# Editing a minibinder against a Bacteroidota D-alanyl-D-alanine carboxypeptidase

The target is a D-alanyl-D-alanine carboxypeptidase from Bacteroidota, or possibly one domain of it.

Target sequence: MIYKVFLLFLIVWSAVGQEQSFDEAQLLGKKNMALEGAEYQLLSEVIQAFEKMKKAALLVGIDIKVVSGFRSYERQRAIWNRKYKANRQAGLSPEENIQKIIEYSTLPGTSRHHWGTEIDIIDGTIESQGDVLLAEKFHEGGPYEPLRIWLEENAATFGFICAYPDQLQRTGFNYEPWHYSYAPLSRPLYRAYLDIDLKRVLTDSDLEGSSYLTKHFLDRYKTSHIMGIHPALK

Starting binder, 83 residues: QERRLTYRERRYRALAALMRGQLSADEYRAELQAARDDADDDDDDDDSGAANRAFRRFARAVYRTLLARGKITEDEYESLLRL

A model of the two together, with the target as the first chain:
Amino acid sequence: MIYKVFLLFLIVWSAVGQEQSFDEAQLLGKKNMALEGAEYQLLSEVIQAFEKMKKAALLVGIDIKVVSGFRSYERQRAIWNRKYKANRQAGLSPEENIQKIIEYSTLPGTSRHHWGTEIDIIDGTIESQGDVLLAEKFHEGGPYEPLRIWLEENAATFGFICAYPDQLQRTGFNYEPWHYSYAPLSRPLYRAYLDIDLKRVLTDSDLEGSSYLTKHFLDRYKTSHIMGIHPALK
Amino acid sequence: QERRLTYRERRYRALAALMRGQLSADEYRAELQAARDDADDDDDDDDSGAANRAFRRFARAVYRTLLARGKITEDEYESLLRL
């Protein structure tokens, strides 16, 4: 009896562990996916959910505008390489360079925006000057404070969760009141992503500084930054 | 008019109209009072404390933004905060 229960437990565990399988190229932003949208592109189900949320916000006078959606591996690598070259010319060592870049940017292949499930959003009824993705614009009379309050109360109804909330025990990227993730699709993608060997995938001869991305650094980056998200997205 | 709007529905519609400039601060206050006067005491249909806190939190963000954009005066802002 005991060994039968043990075998049944192992069989069930194995079957559950095999339900969610994704192409690694998709997880890294290297695959041509069936994305939809004009100015910013997203997975079809994400667009459908966003349009429902947008309609609900319009009833209270907020016109939610997407300013960023899907990003490819190549686009993120180009951004990284530009910053790395500029910092190298400014005299930073390779290690200092990498640390400085990750304060403001993801390593290519590690952005949630590679999945087509993420939106960076503002209130489109308000004309803005300069950088709109600043946390202070979402607080204390800033132009997007009503949007932030509305999202905190309502976004989850439409499947959207703030990826990098202002929570005391969260590690990794800074608070991003504009960044919402479509949880029904991003959760299985996140779980599949955790199995990626970052050292292998970031051994890229076209990625500046890749030889300095040590296994120790990447293990910490995974734990602190990749996993430093809202618990409802896990 | 096929269905009566609830107290909450009327409040959020009035607030949206204030945001769009379709109601003045005075017209907005009058609409909130009318919605309260018309509300059925027996049909308050949620944890009314939680619903009222949610509305106030959102409304006060709107008032702050309207003040910062110069769409209402400081006197109007202070009056709206007392609602």

The site combines a hydrophobic patch (target V60, I62, P146, I149 and W150) with acidic side chains (target E145, E152 and E153) and neighboring loops. Binder helix 1 lies against target V60 and G61, while helix 3 spans the patch and the acidic residues. All structures and binding effects described here are computed, and none is a laboratory measurement.

Each candidate is made from, and compared with, the best design so far, called the working design. Target residues are labelled as such, and all others belong to the binder.

## 1. A16Y+F58V

Assuming the binder acquires A16Y+F58V, the complex is predicted to be far less stable. In the starting design, A16 rests on target V60, and F58 sits among target V60, I62, P146, I149 and W150. The candidate has no reliable pose. Valine may fit the patch poorly and tyrosine may crowd helix 1, but the two effects cannot be separated.

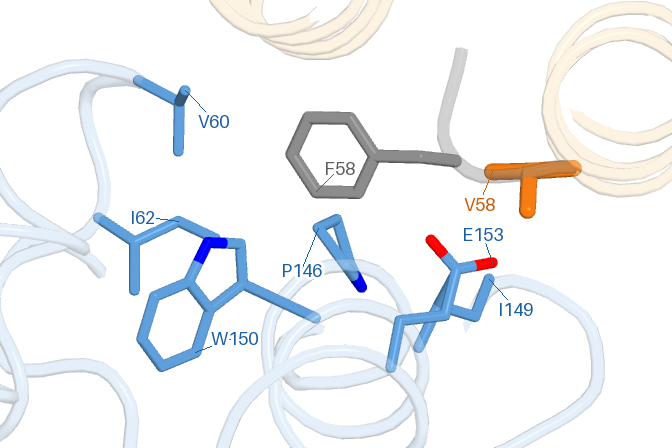
F58V near target V60, I62, P146, I149 and W150, with the old side chain gray, the new one orange and target residues blue. Dashes in these pictures mark polar contacts in a single prediction; some don't hold up in repeat predictions, and the text doesn't count them.

## 2. A17Q+M19Q

The binder is altered by A17Q+M19Q, and its predicted grip tightens. Position 17 has no lasting target contact before or after. M19 lies against target G61, whereas Q19 only brushes target V60, G61, I62 and D123. These light contacts do not explain the gain or show which edit supplies it. Both edits enter the working design.

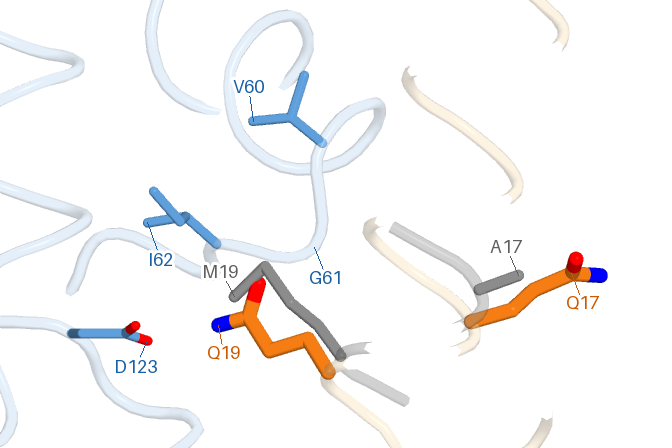
M19Q and A17Q, with target V60, G61, I62 and D123.

## 3. A16I+A54K+V62L

Consider A16I+A54K+V62L, which is expected to worsen binding. The binder adopts a different pose. I16 reaches beyond target V60 to target I62 and P146, and K54 forms salt bridges with target E152 and E153, but L62 loses the contact valine makes with target P146. The added contacts apparently do not compensate for the rearrangement, and the working design stands.

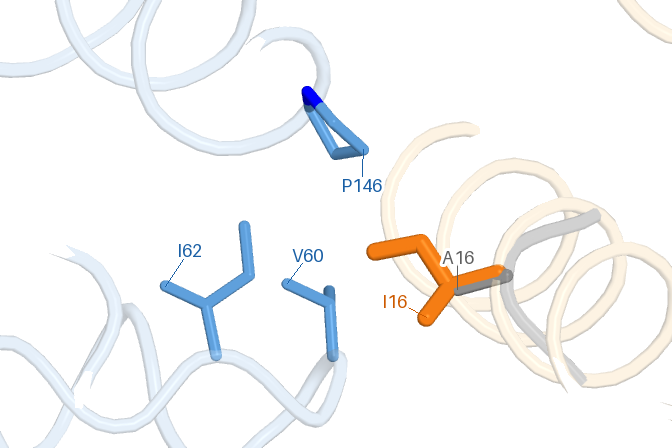
A16I with target V60, I62 and P146.

## 4. R69I

The R69I candidate is assessed, and the computed verdict is strongly detrimental. R69 only grazes target I126, yet with isoleucine the binder cannot be placed with confidence. So light a contact does not explain the loss. Arginine's positive charge may matter near this acidic site.

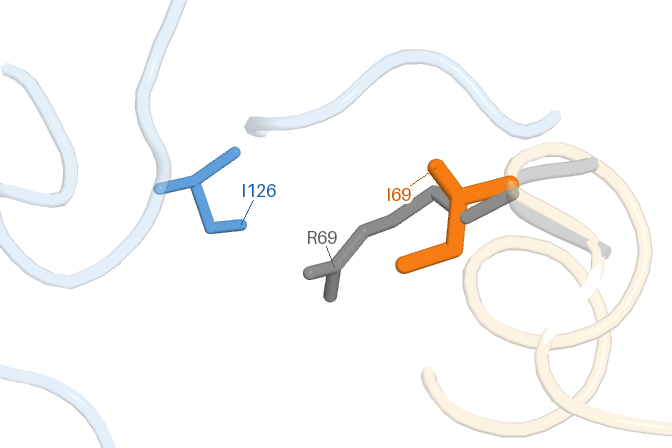
R69I beside target I126.

## 5. F58I

If the binder acquires F58I, the modelled complex becomes far less stable. F58 nestles against target V60, I62, P146 and W150, and no dependable pose remains after this single edit. Isoleucine is also hydrophobic, so the patch probably needs the particular size and flat shape of the phenyl ring.

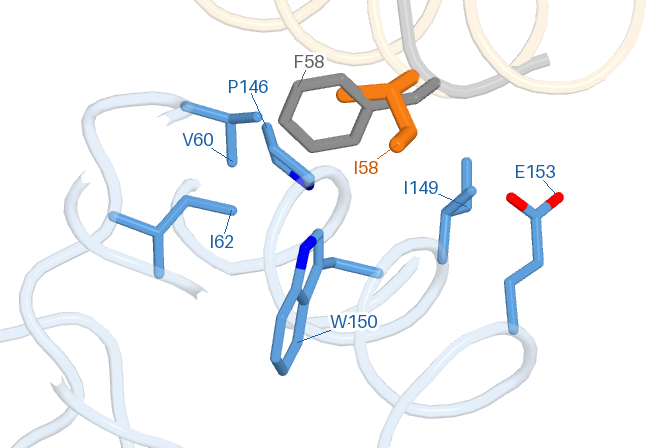
F58I among target V60, I62, P146, I149 and W150.

## 6. A16L+R64F

Altering the binder by A16L+R64F greatly loosens its predicted grip. In the working design, A16 touches target V60 and R64 forms a salt bridge with target E145. The candidate's placement is uncertain. Phenylalanine cannot keep the charge pair, and leucine may be too large for alanine's space, so either edit could be responsible.

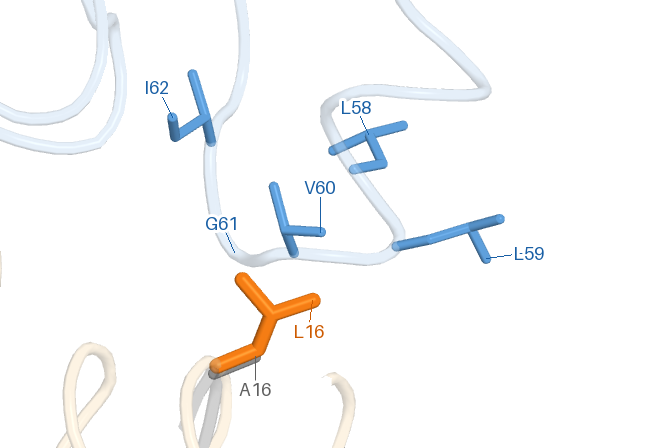
A16L beside target residues L58 to I62.

## 7. A61R+R69D

Consider A61R+R69D, which is predicted to worsen binding sharply. Beforehand, A61 fits against target E145 and P146, and R69 skims target I126. Afterwards, no convincing pose emerges. Arginine may be too bulky at position 61 despite the nearby glutamate, while aspartate reverses the charge at position 69, which candidate 4 shows to be sensitive.

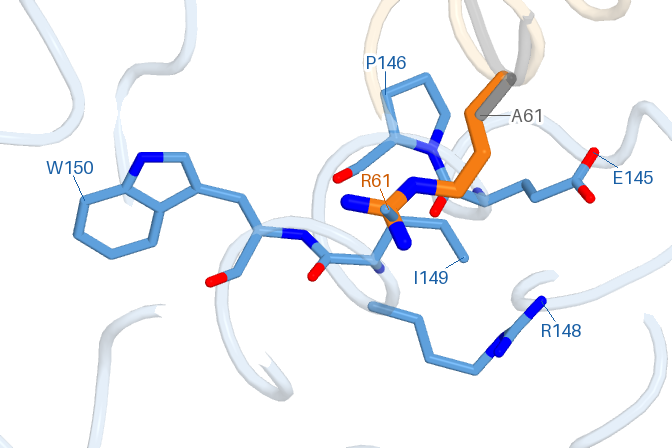
A61R near target E145, P146, R148 and I149.

## 8. A54K

For A54K alone, the computed verdict is beneficial. Alanine scarcely reaches target E153, whereas lysine lies against it, plausibly helped by their opposite charges, although no salt bridge is seen. Elsewhere, Q19 gains a hydrogen bond to the backbone of target V60. A54K joins the working design, and the loss in candidate 3 now points to A16I, V62L or both.

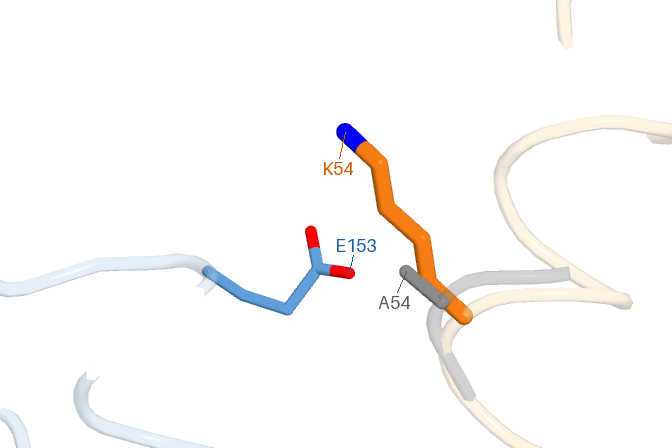
A54K beside target E153.

## 9. Q19I+D44A+T65S

Assuming the binder acquires Q19I+D44A+T65S, the complex is expected to be about as stable as before. I19 still touches target G61 but loses the hydrogen bond to target V60. S65 still touches target P146 but lacks threonine's bond to the backbone of target G142. Loop position 44 has no steady contact in either form. A new hydrogen bond from R20 to the backbone of target L58 may offset the losses. The working design is unchanged.

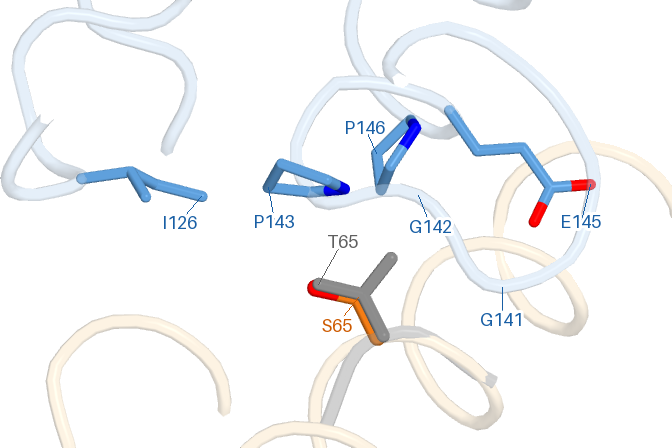
T65S with target G141, G142, P143 and P146.

## 10. D45P+T65S

The binder is altered by D45P+T65S, and its modelled grip stays much as it was. Position 45 lies in a loop that does not engage the target, which may be why proline is tolerated. S65 again gives up the bond to target G142, while R20 bonds to target L58 and R69 settles against target I126. The candidate is not adopted.

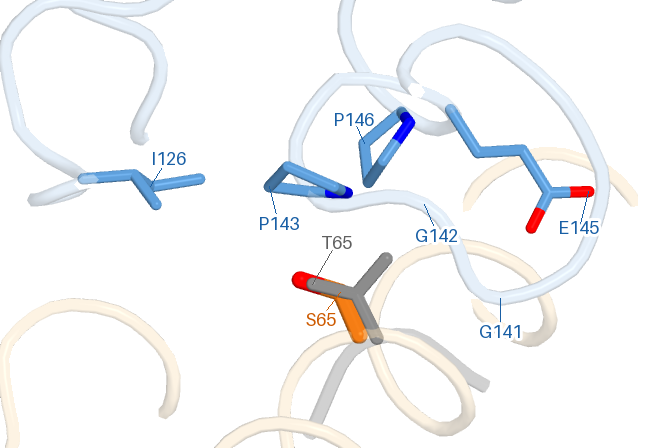
T65S near target I126, G142 and P146.

## 11. Q33K+T65S

Consider Q33K+T65S, which leaves predicted binding essentially alone. Position 33, on helix 2, makes no persistent target contact as glutamine or lysine. The bond to target G142 is again lost as R20 and R69 gain their contacts with target L58 and I126, an exchange that seems roughly even. The working design remains candidate 8.

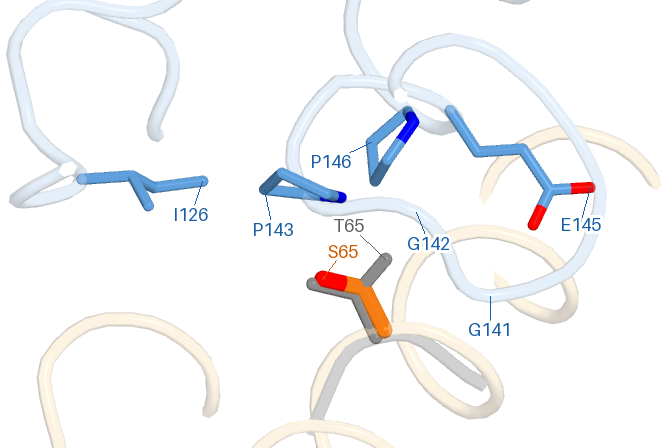
T65S alongside target G142, P143, E145 and P146.

## 12. Q33K+T65S+L80F

The Q33K+T65S+L80F candidate is assessed, and the predicted effect is beneficial. It differs from candidate 11 only by L80F, which therefore accounts for the gain in this background. The contacts offer no explanation, since they change just as in candidate 11 and neither L80 nor F80, on helix 4, steadily meets the target. Phenylalanine may improve the binder's own packing. All three edits are carried forward.

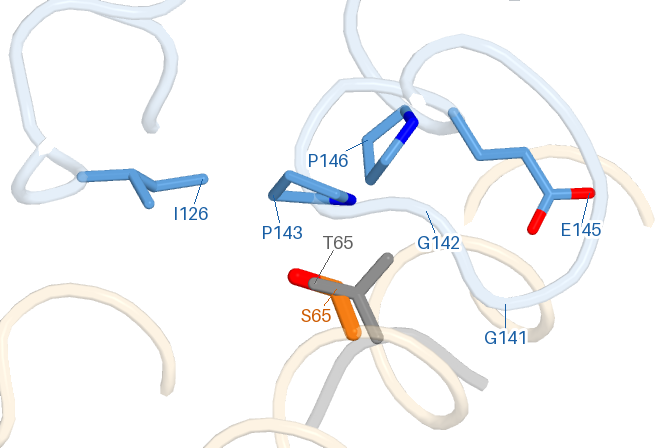
T65S with target I126, G142, E145 and P146.

## 13. K54D+R69F

If the binder acquires K54D+R69F, the computed complex is far less stable. The working design holds K54 against target E153 and R69 against target I126, but the candidate finds no trustworthy pose. Both edits remove positive charge, and D54 would put an acid beside a target glutamate. A poorer charge match is a likely cause, though each edit's share is unknown.

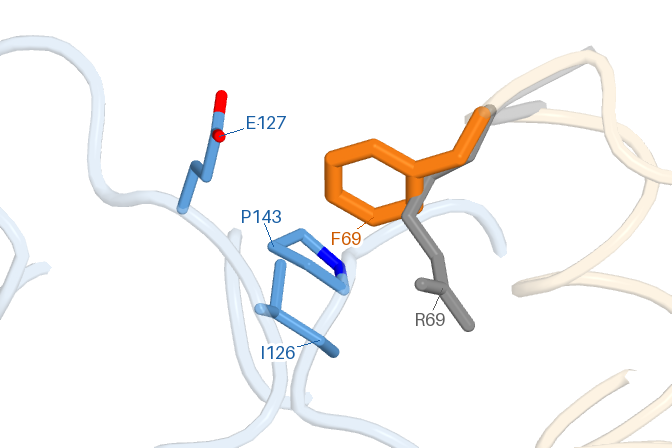
R69F near target I126, E127 and P143.

## 14. L15I+G49D

Altering the binder by L15I+G49D tightens its predicted grip. L15 has no regular target contact, while I15 just reaches target V60. Position 49 stays off the interface, where replacing a flexible glycine might steady helix 3. The contacts change too little to explain the gain or assign it to one edit. Both pass into the working design.

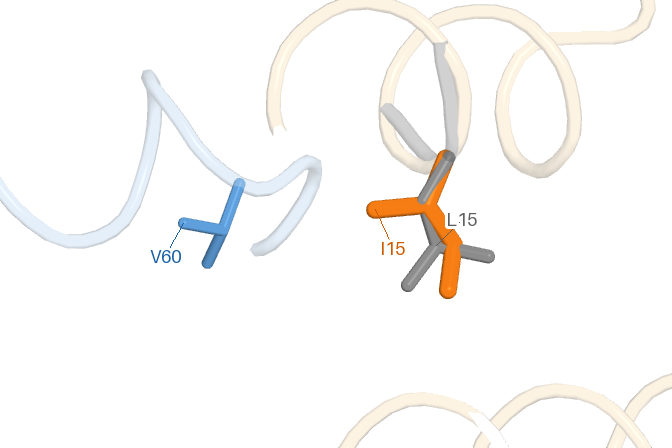
L15I beside target V60.

## 15. A16S+R64S

Consider A16S+R64S, which is expected to make binding much worse. S16 keeps the contact with target V60 and adds a hydrogen bond to the backbone of target G61. S64 loses arginine's salt bridge to target E145 and only grazes that residue and target G141. The lost charge pair may outweigh the new bond, and a hydroxyl at position 16 may itself be costly beside the hydrophobic patch.

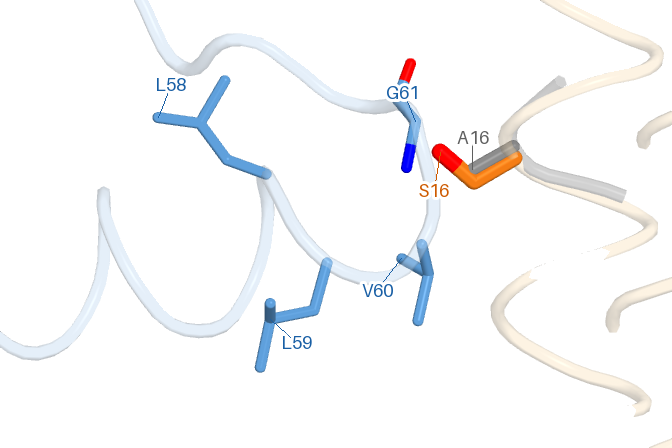
A16S with target L58, L59, V60 and G61.

## 16. F58W+R64P

For F58W+R64P, the computed verdict is severely detrimental. The edits replace both the ring that fills the hydrophobic patch and the arginine paired with target E145, leaving no credible pose. Tryptophan may not fit where phenylalanine does, and proline probably distorts helix 3 as well as removing the charge. Either could suffice.

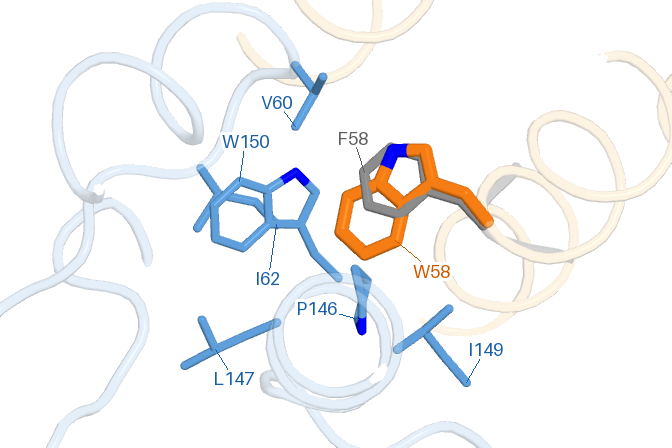
F58W among target V60, I62, P146, I149 and W150.

## 17. A16T+R64N

Assuming the binder acquires A16T+R64N, the complex is predicted to be much less stable. T16 trades alanine's contact with target V60 for packing and a backbone hydrogen bond at target G61. N64 replaces the salt bridge to target E145 with a hydrogen bond. Q19 also loses its packing against target G61, and R20 its bond to target L58. Helix 1 may be less well seated, and a neutral amide may substitute poorly for arginine.

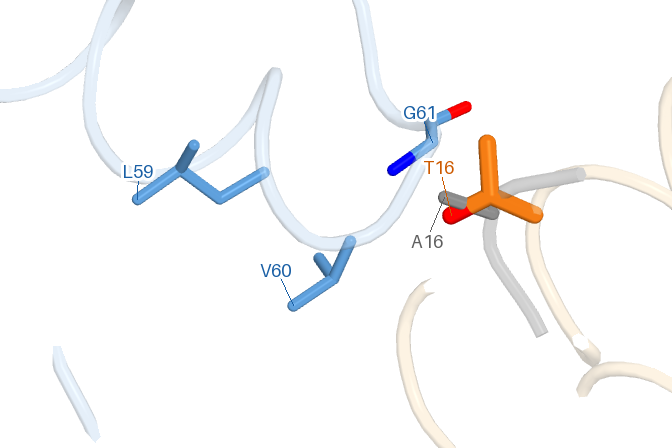
A16T with target L59, V60 and G61.

## 18. I15K+A16L

The binder is altered by I15K+A16L, and its modelled grip loosens greatly. In the working design, I15 brushes target V60 and A16 rests against it. The candidate cannot be positioned reliably. Lysine brings a charge toward a hydrophobic residue, and leucine again enlarges position 16, so both are plausible causes. Neither edit is kept.

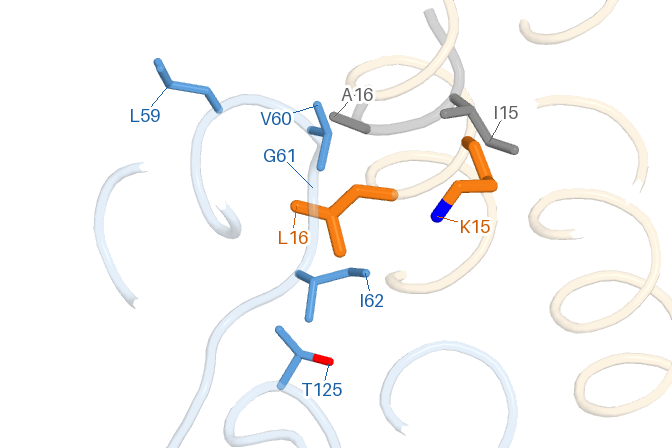
A16L and I15K, with target L59, V60, G61, I62 and T125.

## The final design and what the target wants

The best design overall is candidate 14, which carries L15I+A17Q+M19Q+Q33K+G49D+A54K+T65S+L80F. It is predicted to bind far better than the starting binder, and its interface is modelled with confidence.

Final sequence: QERRLTYRERRYRAIAQLQRGQLSADEYRAELKAARDDADDDDDDDDSDAANRKFRRFARAVYRSLLARGKITEDEYESFLRL

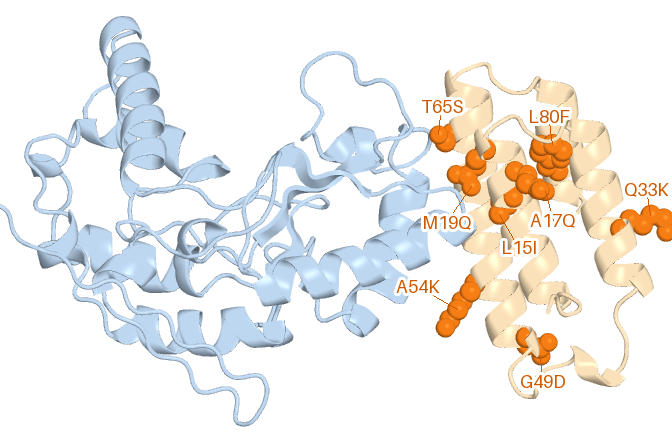
The whole final complex, with the target pale blue, the binder pale orange and side chains that differ from the start as orange spheres.

The predictions favor phenylalanine at binder position 58, seated among target V60, I62, P146, I149 and W150. Around it they favor compact nonpolar residues: A16 beside Y12 on target V60, and A61 and V62 on target P146. Every candidate that enlarges position 16, 61 or 62 fares worse, although none changes such a position alone.

Beyond the patch, the predictions favor long, positively charged side chains along helix 3. K54 meets target E153, R57 (never edited) pairs with target E152 and E153, R64 pairs with target E145, and R69 lies against target I126. Single edits support K54 and R69, whereas the case for R64 rests on paired edits.

The margins appear more permissive. Q19 and R20 form hydrogen bonds to the target backbone, but position 19 also accepts isoleucine in the combination tried, and position 65 takes serine or threonine. Residues outside the interface can also improve predicted binding, as F80 does.

The predictions argue against swapping F58 for another hydrophobic shape, crowding the small residues around it, or removing positive charge from the contact face of helix 3, even in exchange for new hydrogen bonds.